Mutational analysis of a minibinder against a Planctomycetia sigma factor

The target was an ECF-type RNA polymerase sigma factor from Planctomycetia, possibly a single domain of it. Its site was a largely helical surface mixing hydrophobic and charged side chains.

Target sequence: MDQFAAAPAPRYNEFIVEFSKNSRRVYGYIRTLAPNVNDANEVYQNVSLVLWNKFDEFLPGTNFFAWACQIAMFEVRKLRDAKARAKIFSDESLEALSAEFQSRDDNAAARIDALLECLDKLPAADRTLIDQRYFGDRKPPEIAQQIGRSLASVYRALARIHDLLLICVQRKVS

Starting binder, 72 residues: MKKKENELTEKEFKKYLKLFIKDFKKYLKENPGKVEIEDIEDFIFSVFIFRVSFGSLKQYQRYLKEFEKVLK

Predicted complex (target, then binder):
């Protein structure tokens, strides 16, 4: 199904403008609510499809990001019902995280961009480790066995990489 | 251009710690033997680093220590 071929020209162009302006903020919102990166990416794909398919319901002149957050919360709750790891957040926690994200400044997109750049600058061994952990969805014991390192060594490396990423991102958005 | 500090205030940190520990204890009770420390690391890391706005490395480490106490 061609998502973009179904819309008349004016609504298609309007969607592209709104989506381009907001897509990274929407992704950041989803990452806040869905801890596992593969889950967050799945939710983002589903949300993107829903936004396109329901764009004729979007009232022009209103807040596209707020509307997208409503759809994203619905998709996150569906994920939570389907996957045990996603149920660790109570409704109260999801609402608190949502409110915290929406109350902060509008630089969430810049922070996601900075994170991606920082990941690309990691030394090869560190990038491989973080990729297996967060994009390969592998648990530290499995990673330790695969790379021939102790579990304690893997945890220390992940903690160090987390620190490097936090510092790197903070420098780029300062 | 002004840049807001990303570190949580102590009040904010304690608010989120209390909330997340409550959720974690309930989740453990409802899912005996099904939660690993790795699931918690994904949770806390997502809050702190992939969102990039909710704290410092020291605060991340404080969360992990408190969650580990609940598991032990």

The binder's first helix lay along the target's Phe89 to Glu100, its second reached Arg111, Arg133 and Tyr155, and its third touched Asp163. All structures and outcomes were computed by structure prediction, and none was measured.

1. Y16F/R51H/S56T was strongly favored by the calculation and became the current lead. Without its hydroxyl, binder residue 16 lost a hydrogen bond to the target's Glu100 but packed against Ala96 and Leu97 as well as Glu100. The binder's His51 gave up arginine's contact with the target's Phe101 and made a backbone hydrogen bond to Arg111, while Thr56, in a binder loop, reached the target's Gln170. No single mutation could be credited.

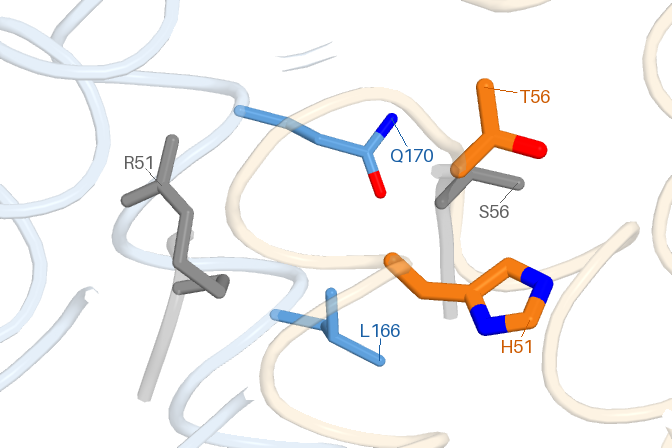
R51H and S56T near the target's Leu166 and Gln170, with the old binder laid onto the new pose, old side chains gray, new ones orange and target residues blue. Throughout, dashed lines are the polar contacts of just the one model drawn; a bond that most other predictions lack is treated as absent in the text.

2. With S53V the modelled interface improved, and the mutation was carried forward. Serine here in the second helix had touched the target's Phe101 and made a backbone hydrogen bond to Arg111. Valine kept both and added Ala108 and Ile112, suggesting that this nonpolar recess suited methyl groups better than a hydroxyl.

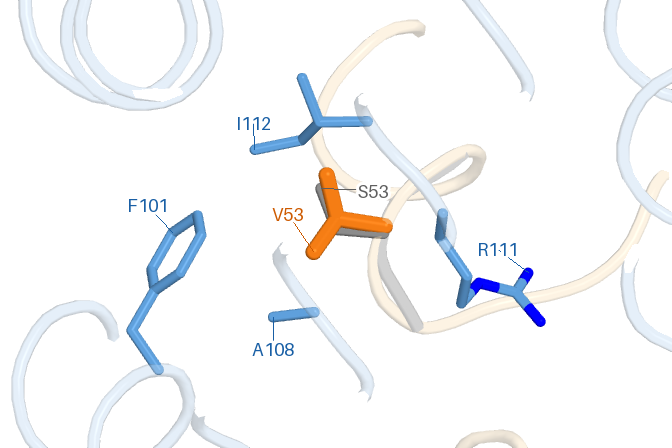
S53V with the target's Phe101, Ala108, Arg111 and Ile112.

3. E41L was inferior to the current lead by the score and was dropped. The binder's Glu41 had formed a salt bridge with the target's Arg133 and a hydrogen bond with Tyr155. Leucine packed against both and reached Leu158, but this apparently did not compensate for leaving their polar groups without that partner.

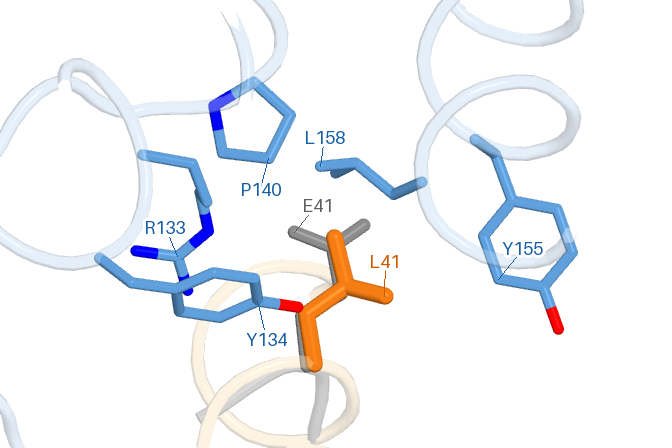
E41L with the target's Arg133, Tyr134, Pro140, Tyr155 and Leu158.

4. F16A was disfavored by the calculation. The binder's phenyl ring had covered the target's Ala96, Leu97 and Glu100, whereas alanine made no lasting contact. A methyl group was presumably too short to span the gap between the helices.

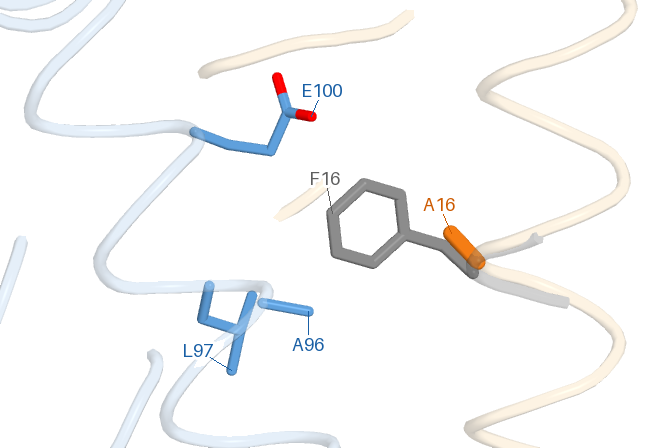
F16A with the target's Ala96, Leu97 and Glu100.

5. Under K3N/E38Q/V52E/G55E the modelled interface deteriorated sharply, and the pose shifted. The binder's Val52 had packed against the target's Leu115, Leu166 and Val169, and both it and Gly55 had made backbone hydrogen bonds to Arg111. The glutamates kept none of this, perhaps because charge was unwelcome beside that hydrophobic patch. Binder residue 3 also lost its hold on the target's Gln102 to Asp105, and residue 38 moved from Lys139 to Arg133 and Pro140, so the cause was not isolated.

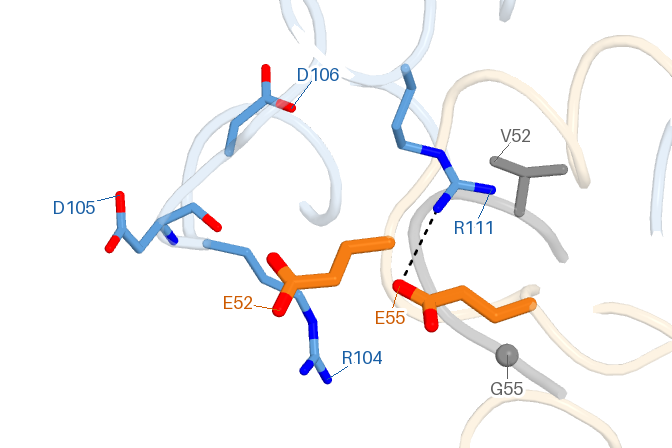
V52E and G55E with the target's Arg104, Asp105, Asp106 and Arg111, the old binder laid onto the new pose.

6. F16Y/E41M/V53S ranked as inferior by the score. The binder's Tyr16 regained its hydrogen bond to the target's Glu100 but left Leu97, and Ser53 lost Ile112. Its Met41 traded the Arg133 salt bridge and Tyr155 hydrogen bond for packing on the target's Arg133, Val154 and Leu158 and a backbone hydrogen bond to Tyr134. Undoing S53V might alone have accounted for the decline.

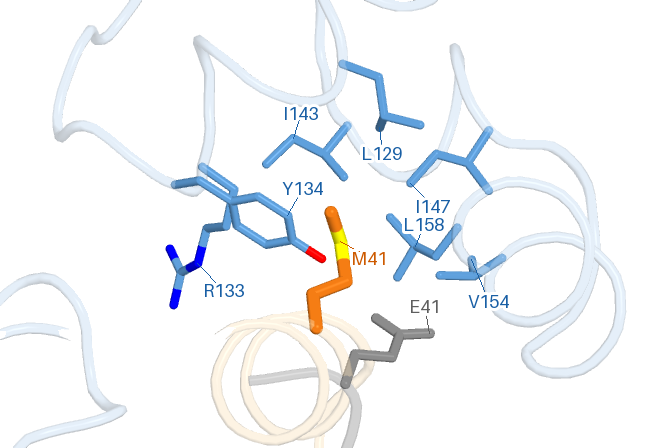
E41M with the target's Arg133, Tyr134, Val154 and Leu158.

7. The calculation strongly disfavored F16L/E41V/F43V/T56E. The binder could not be placed reliably, so no new contacts could be read. The mutations removed the rings that had lain on the target's Leu97 (from position 16) and Ile88 and Phe89 (from position 43), withdrew a partner of Arg133 and added a charge near Leu166. Any of these might have contributed.

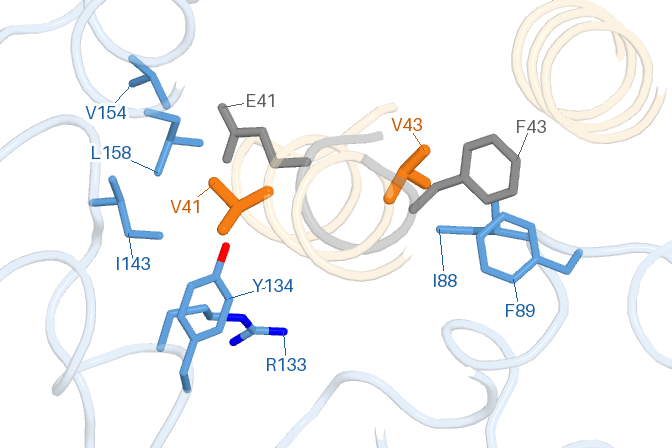
E41V and F43V with the target's Ile88, Phe89, Arg133, Tyr134 and Leu158.

8. I49L left the modelled interface essentially unchanged and was not retained. The binder's isoleucine had packed against the target's Thr32, and leucine touched Arg31 as well. This second-helix position seemed indifferent to where the side chain branched.

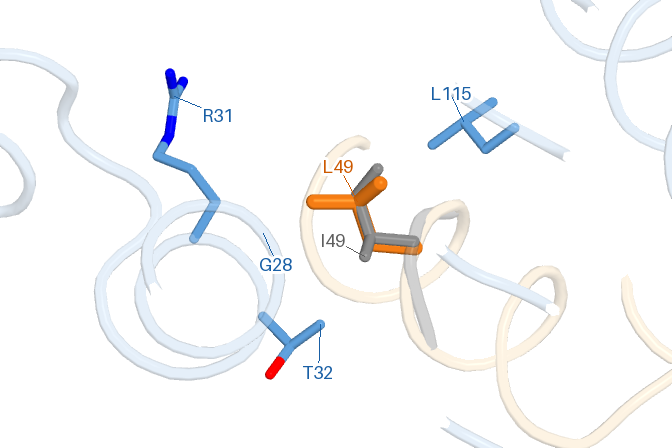
I49L with the target's Gly28, Arg31, Thr32 and Leu115.

9. E41Q was about level with the current lead by the score, and Glu41 stayed. Glutamine packed against the target's Tyr155 but made neither the hydrogen bond to it nor the salt bridge to Arg133. The charge was therefore apparently dispensable. Leucine's poorer showing might have reflected its shape or lack of polarity, a difference the contacts did not explain.

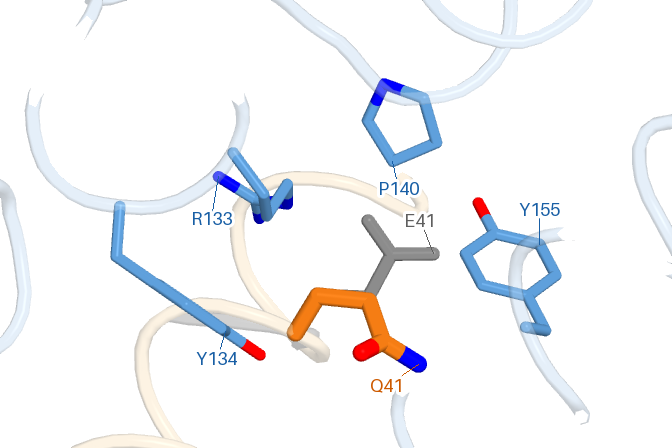
E41Q with the target's Arg133, Tyr134, Pro140 and Tyr155.

10. With F16L/K22E/D23K/F45L the modelled interface deteriorated greatly. The binder's Asp23 had hydrogen-bonded to the target's Ser90 and Ser93, a natural role for a short carboxylate at the start of a helix. Lysine lost these bonds, although it took over the salt bridge to the target's Glu92 from binder residue 22. The binder's Leu16 kept only the target's Glu100, and Leu45 exchanged Arg31 for Pro35 while staying on Tyr134. Lost hydrogen bonds and reduced aromatic packing were both plausible causes.

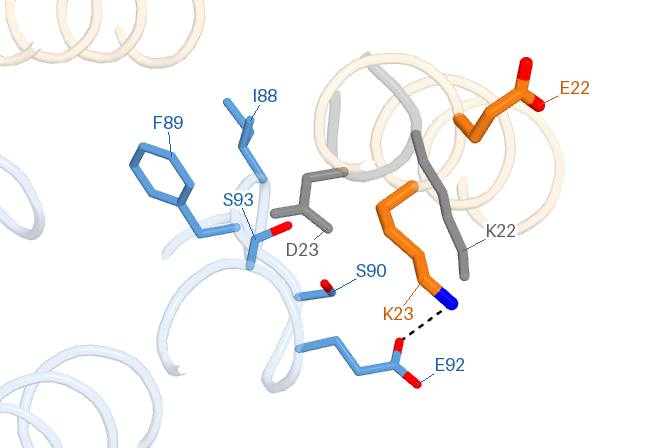
D23K and K22E with the target's Ile88, Phe89, Ser90, Glu92 and Ser93.

11. I37D/D39E/E41L/V52A was superior by the score and became the current lead. The binder's Asp37 hydrogen-bonded to the target's Tyr155, which isoleucine had only grazed, and Leu41 packed against Arg133 and Tyr155. Since E41L alone had been disfavored, Asp37 may have compensated by taking over glutamate's hydrogen bond. The binder's Ala52 kept the target's Leu115 and the backbone bond to Arg111 but released Leu166 and Val169, while residue 39 lost a marginal contact with Ile88. The individual contributions were not separated.

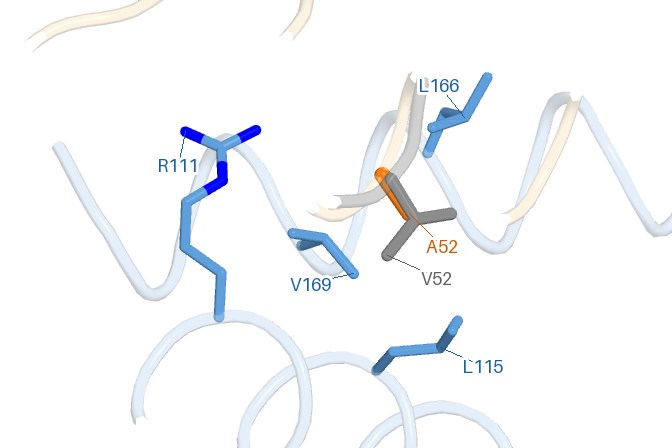
V52A with the target's Arg111, Leu115, Leu166 and Val169.

12. Y27F/L41P/H51F was disfavored relative to the current lead. The binder's Pro41 only skimmed the target's Arg133, and the bond from Asp37 to the target's Tyr155 disappeared, possibly because proline, lacking an amide hydrogen, disturbed the second helix. Binder residue 27 also lost the target's Lys87, while residue 51 remained peripheral.

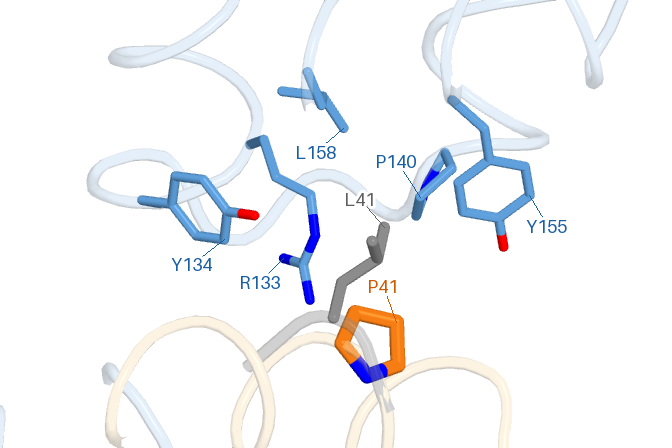
L41P with the target's Arg133, Tyr134, Pro140, Tyr155 and Leu158.

13. E5D/N6E/L19N/A52Y proved far inferior by the score and yielded no trustworthy pose. The binder's Ala52 had sat against the target's Arg111 and Leu115, where tyrosine may have been too bulky. The other mutations altered binder residues that had met the target's Asn107, Arg104 and Glu92, respectively, so crowding was only one possibility.

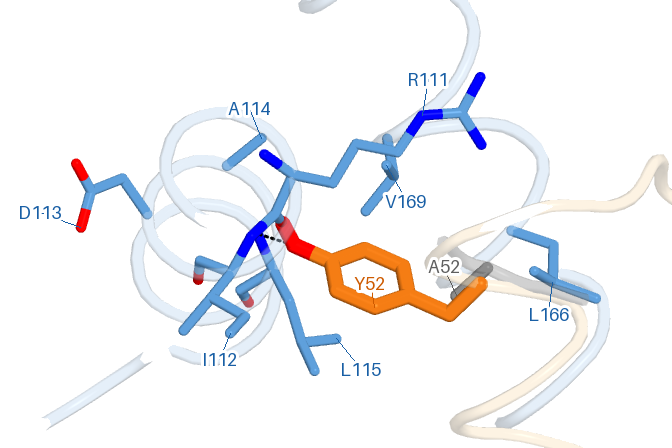
A52Y with the target's Arg111, Ile112, Leu115, Leu166 and Val169.

14. K22L/F45L/F54M was heavily disfavored by the calculation, and its placement was again uncertain. The binder's Phe45 had packed against the target's Arg31, Tyr134 and Phe135, and Phe54 against Glu100, Phe101 and Arg104. Flat rings suit such aromatic and arginine neighbors, so their removal seemed a likelier cause than the change at binder residue 22, which had hardly reached the target's Glu92.

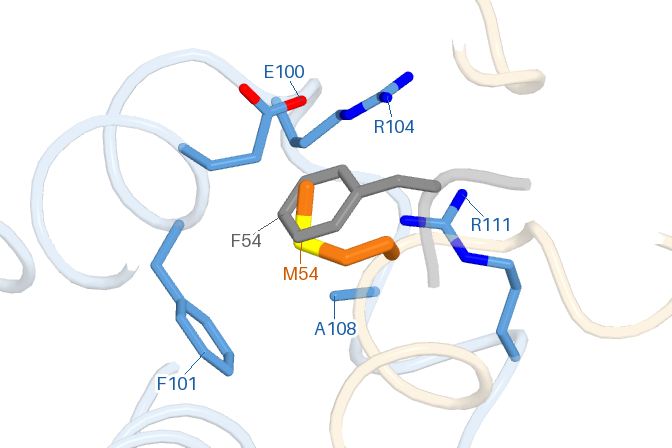
F54M with the target's Glu100, Phe101, Arg104, Ala108 and Arg111.

15. E5D/I49V/L57F was neither favored nor disfavored, and the current lead stood. In the binder's third helix, Phe57 reproduced leucine's contacts with the target's Asp163, Leu166, Ile167 and Gln170, so its extra bulk apparently added little. The binder's Val49 shifted from the target's Arg31 and Leu115 to Thr32, and Asp5 loosened its contact with Asn107.

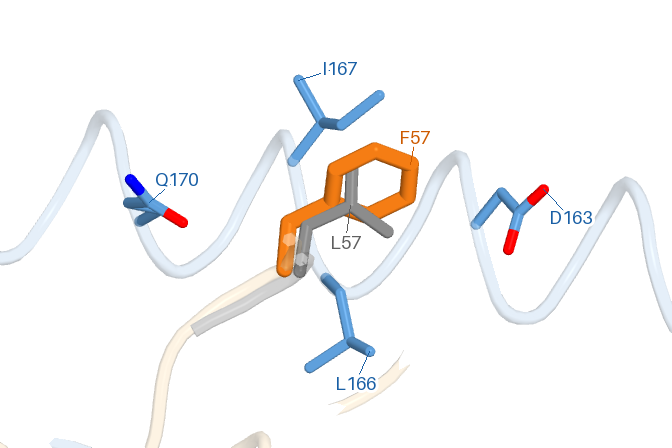
L57F with the target's Asp163, Leu166, Ile167 and Gln170.

16. On introducing F16Y/L41E/A52V/T56S, the modelled interface deteriorated. The binder's Tyr16 hydrogen-bonded to the target's Ala96 and Glu100 but again left Leu97. Its Glu41 packed against the target's Tyr155 without recovering the Arg133 salt bridge, and Asp37 lost its hydrogen bond, perhaps because the neighboring carboxylates repelled each other. The binder's Val52 regained the target's Leu166 and Val169, and residue 56 stayed marginal, but the added contacts did not offset the decline.

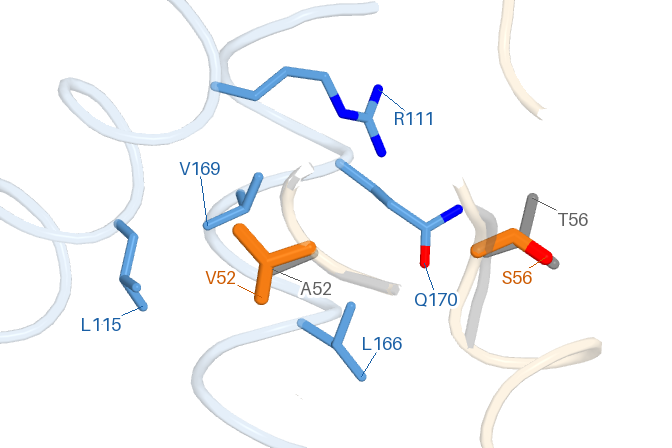
A52V and T56S with the target's Arg111, Leu115, Leu166, Val169 and Gln170.

Mutant 11 was the best design overall, carrying Y16F/I37D/D39E/E41L/R51H/V52A/S53V/S56T. It was far superior to the starting binder by the score, and its interface was predicted with confidence.

Final sequence: MKKKENELTEKEFKKFLKLFIKDFKKYLKENPGKVEDEEILDFIFSVFIFHAVFGTLKQYQRYLKEFEKVLK

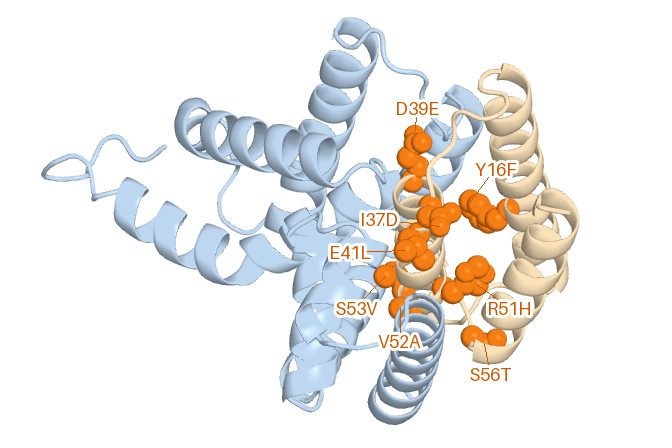
The final complex, with the target pale blue, the binder pale orange and side chains that differ from the start as orange spheres.

The predictions favored hydrophobic coverage of the target's helices. The clearest cases were phenylalanine at binder position 16, over the target's Ala96 and Leu97, and valine at 53, against Phe101 and Ala108. Grouped mutations also suggested keeping rings at binder positions 43, 45 and 54, facing the target's Phe89, Tyr134 and Phe101, and a small nonpolar residue at 52, beside Leu115. Binder positions 49 and 57 tolerated the hydrophobic alternatives tried.

At the polar margins, the favored designs kept the binder's Asp23 on the target's Ser90 and Ser93, backbone hydrogen bonds to Arg111, and a partner for Tyr155 at binder position 37 or 41. The calculations argued against shrinking Phe16 and against leucine at 41 on its own. Less directly, they argued against charge or bulk at 52, lysine at 23, proline at 41 and acids at both 37 and 41.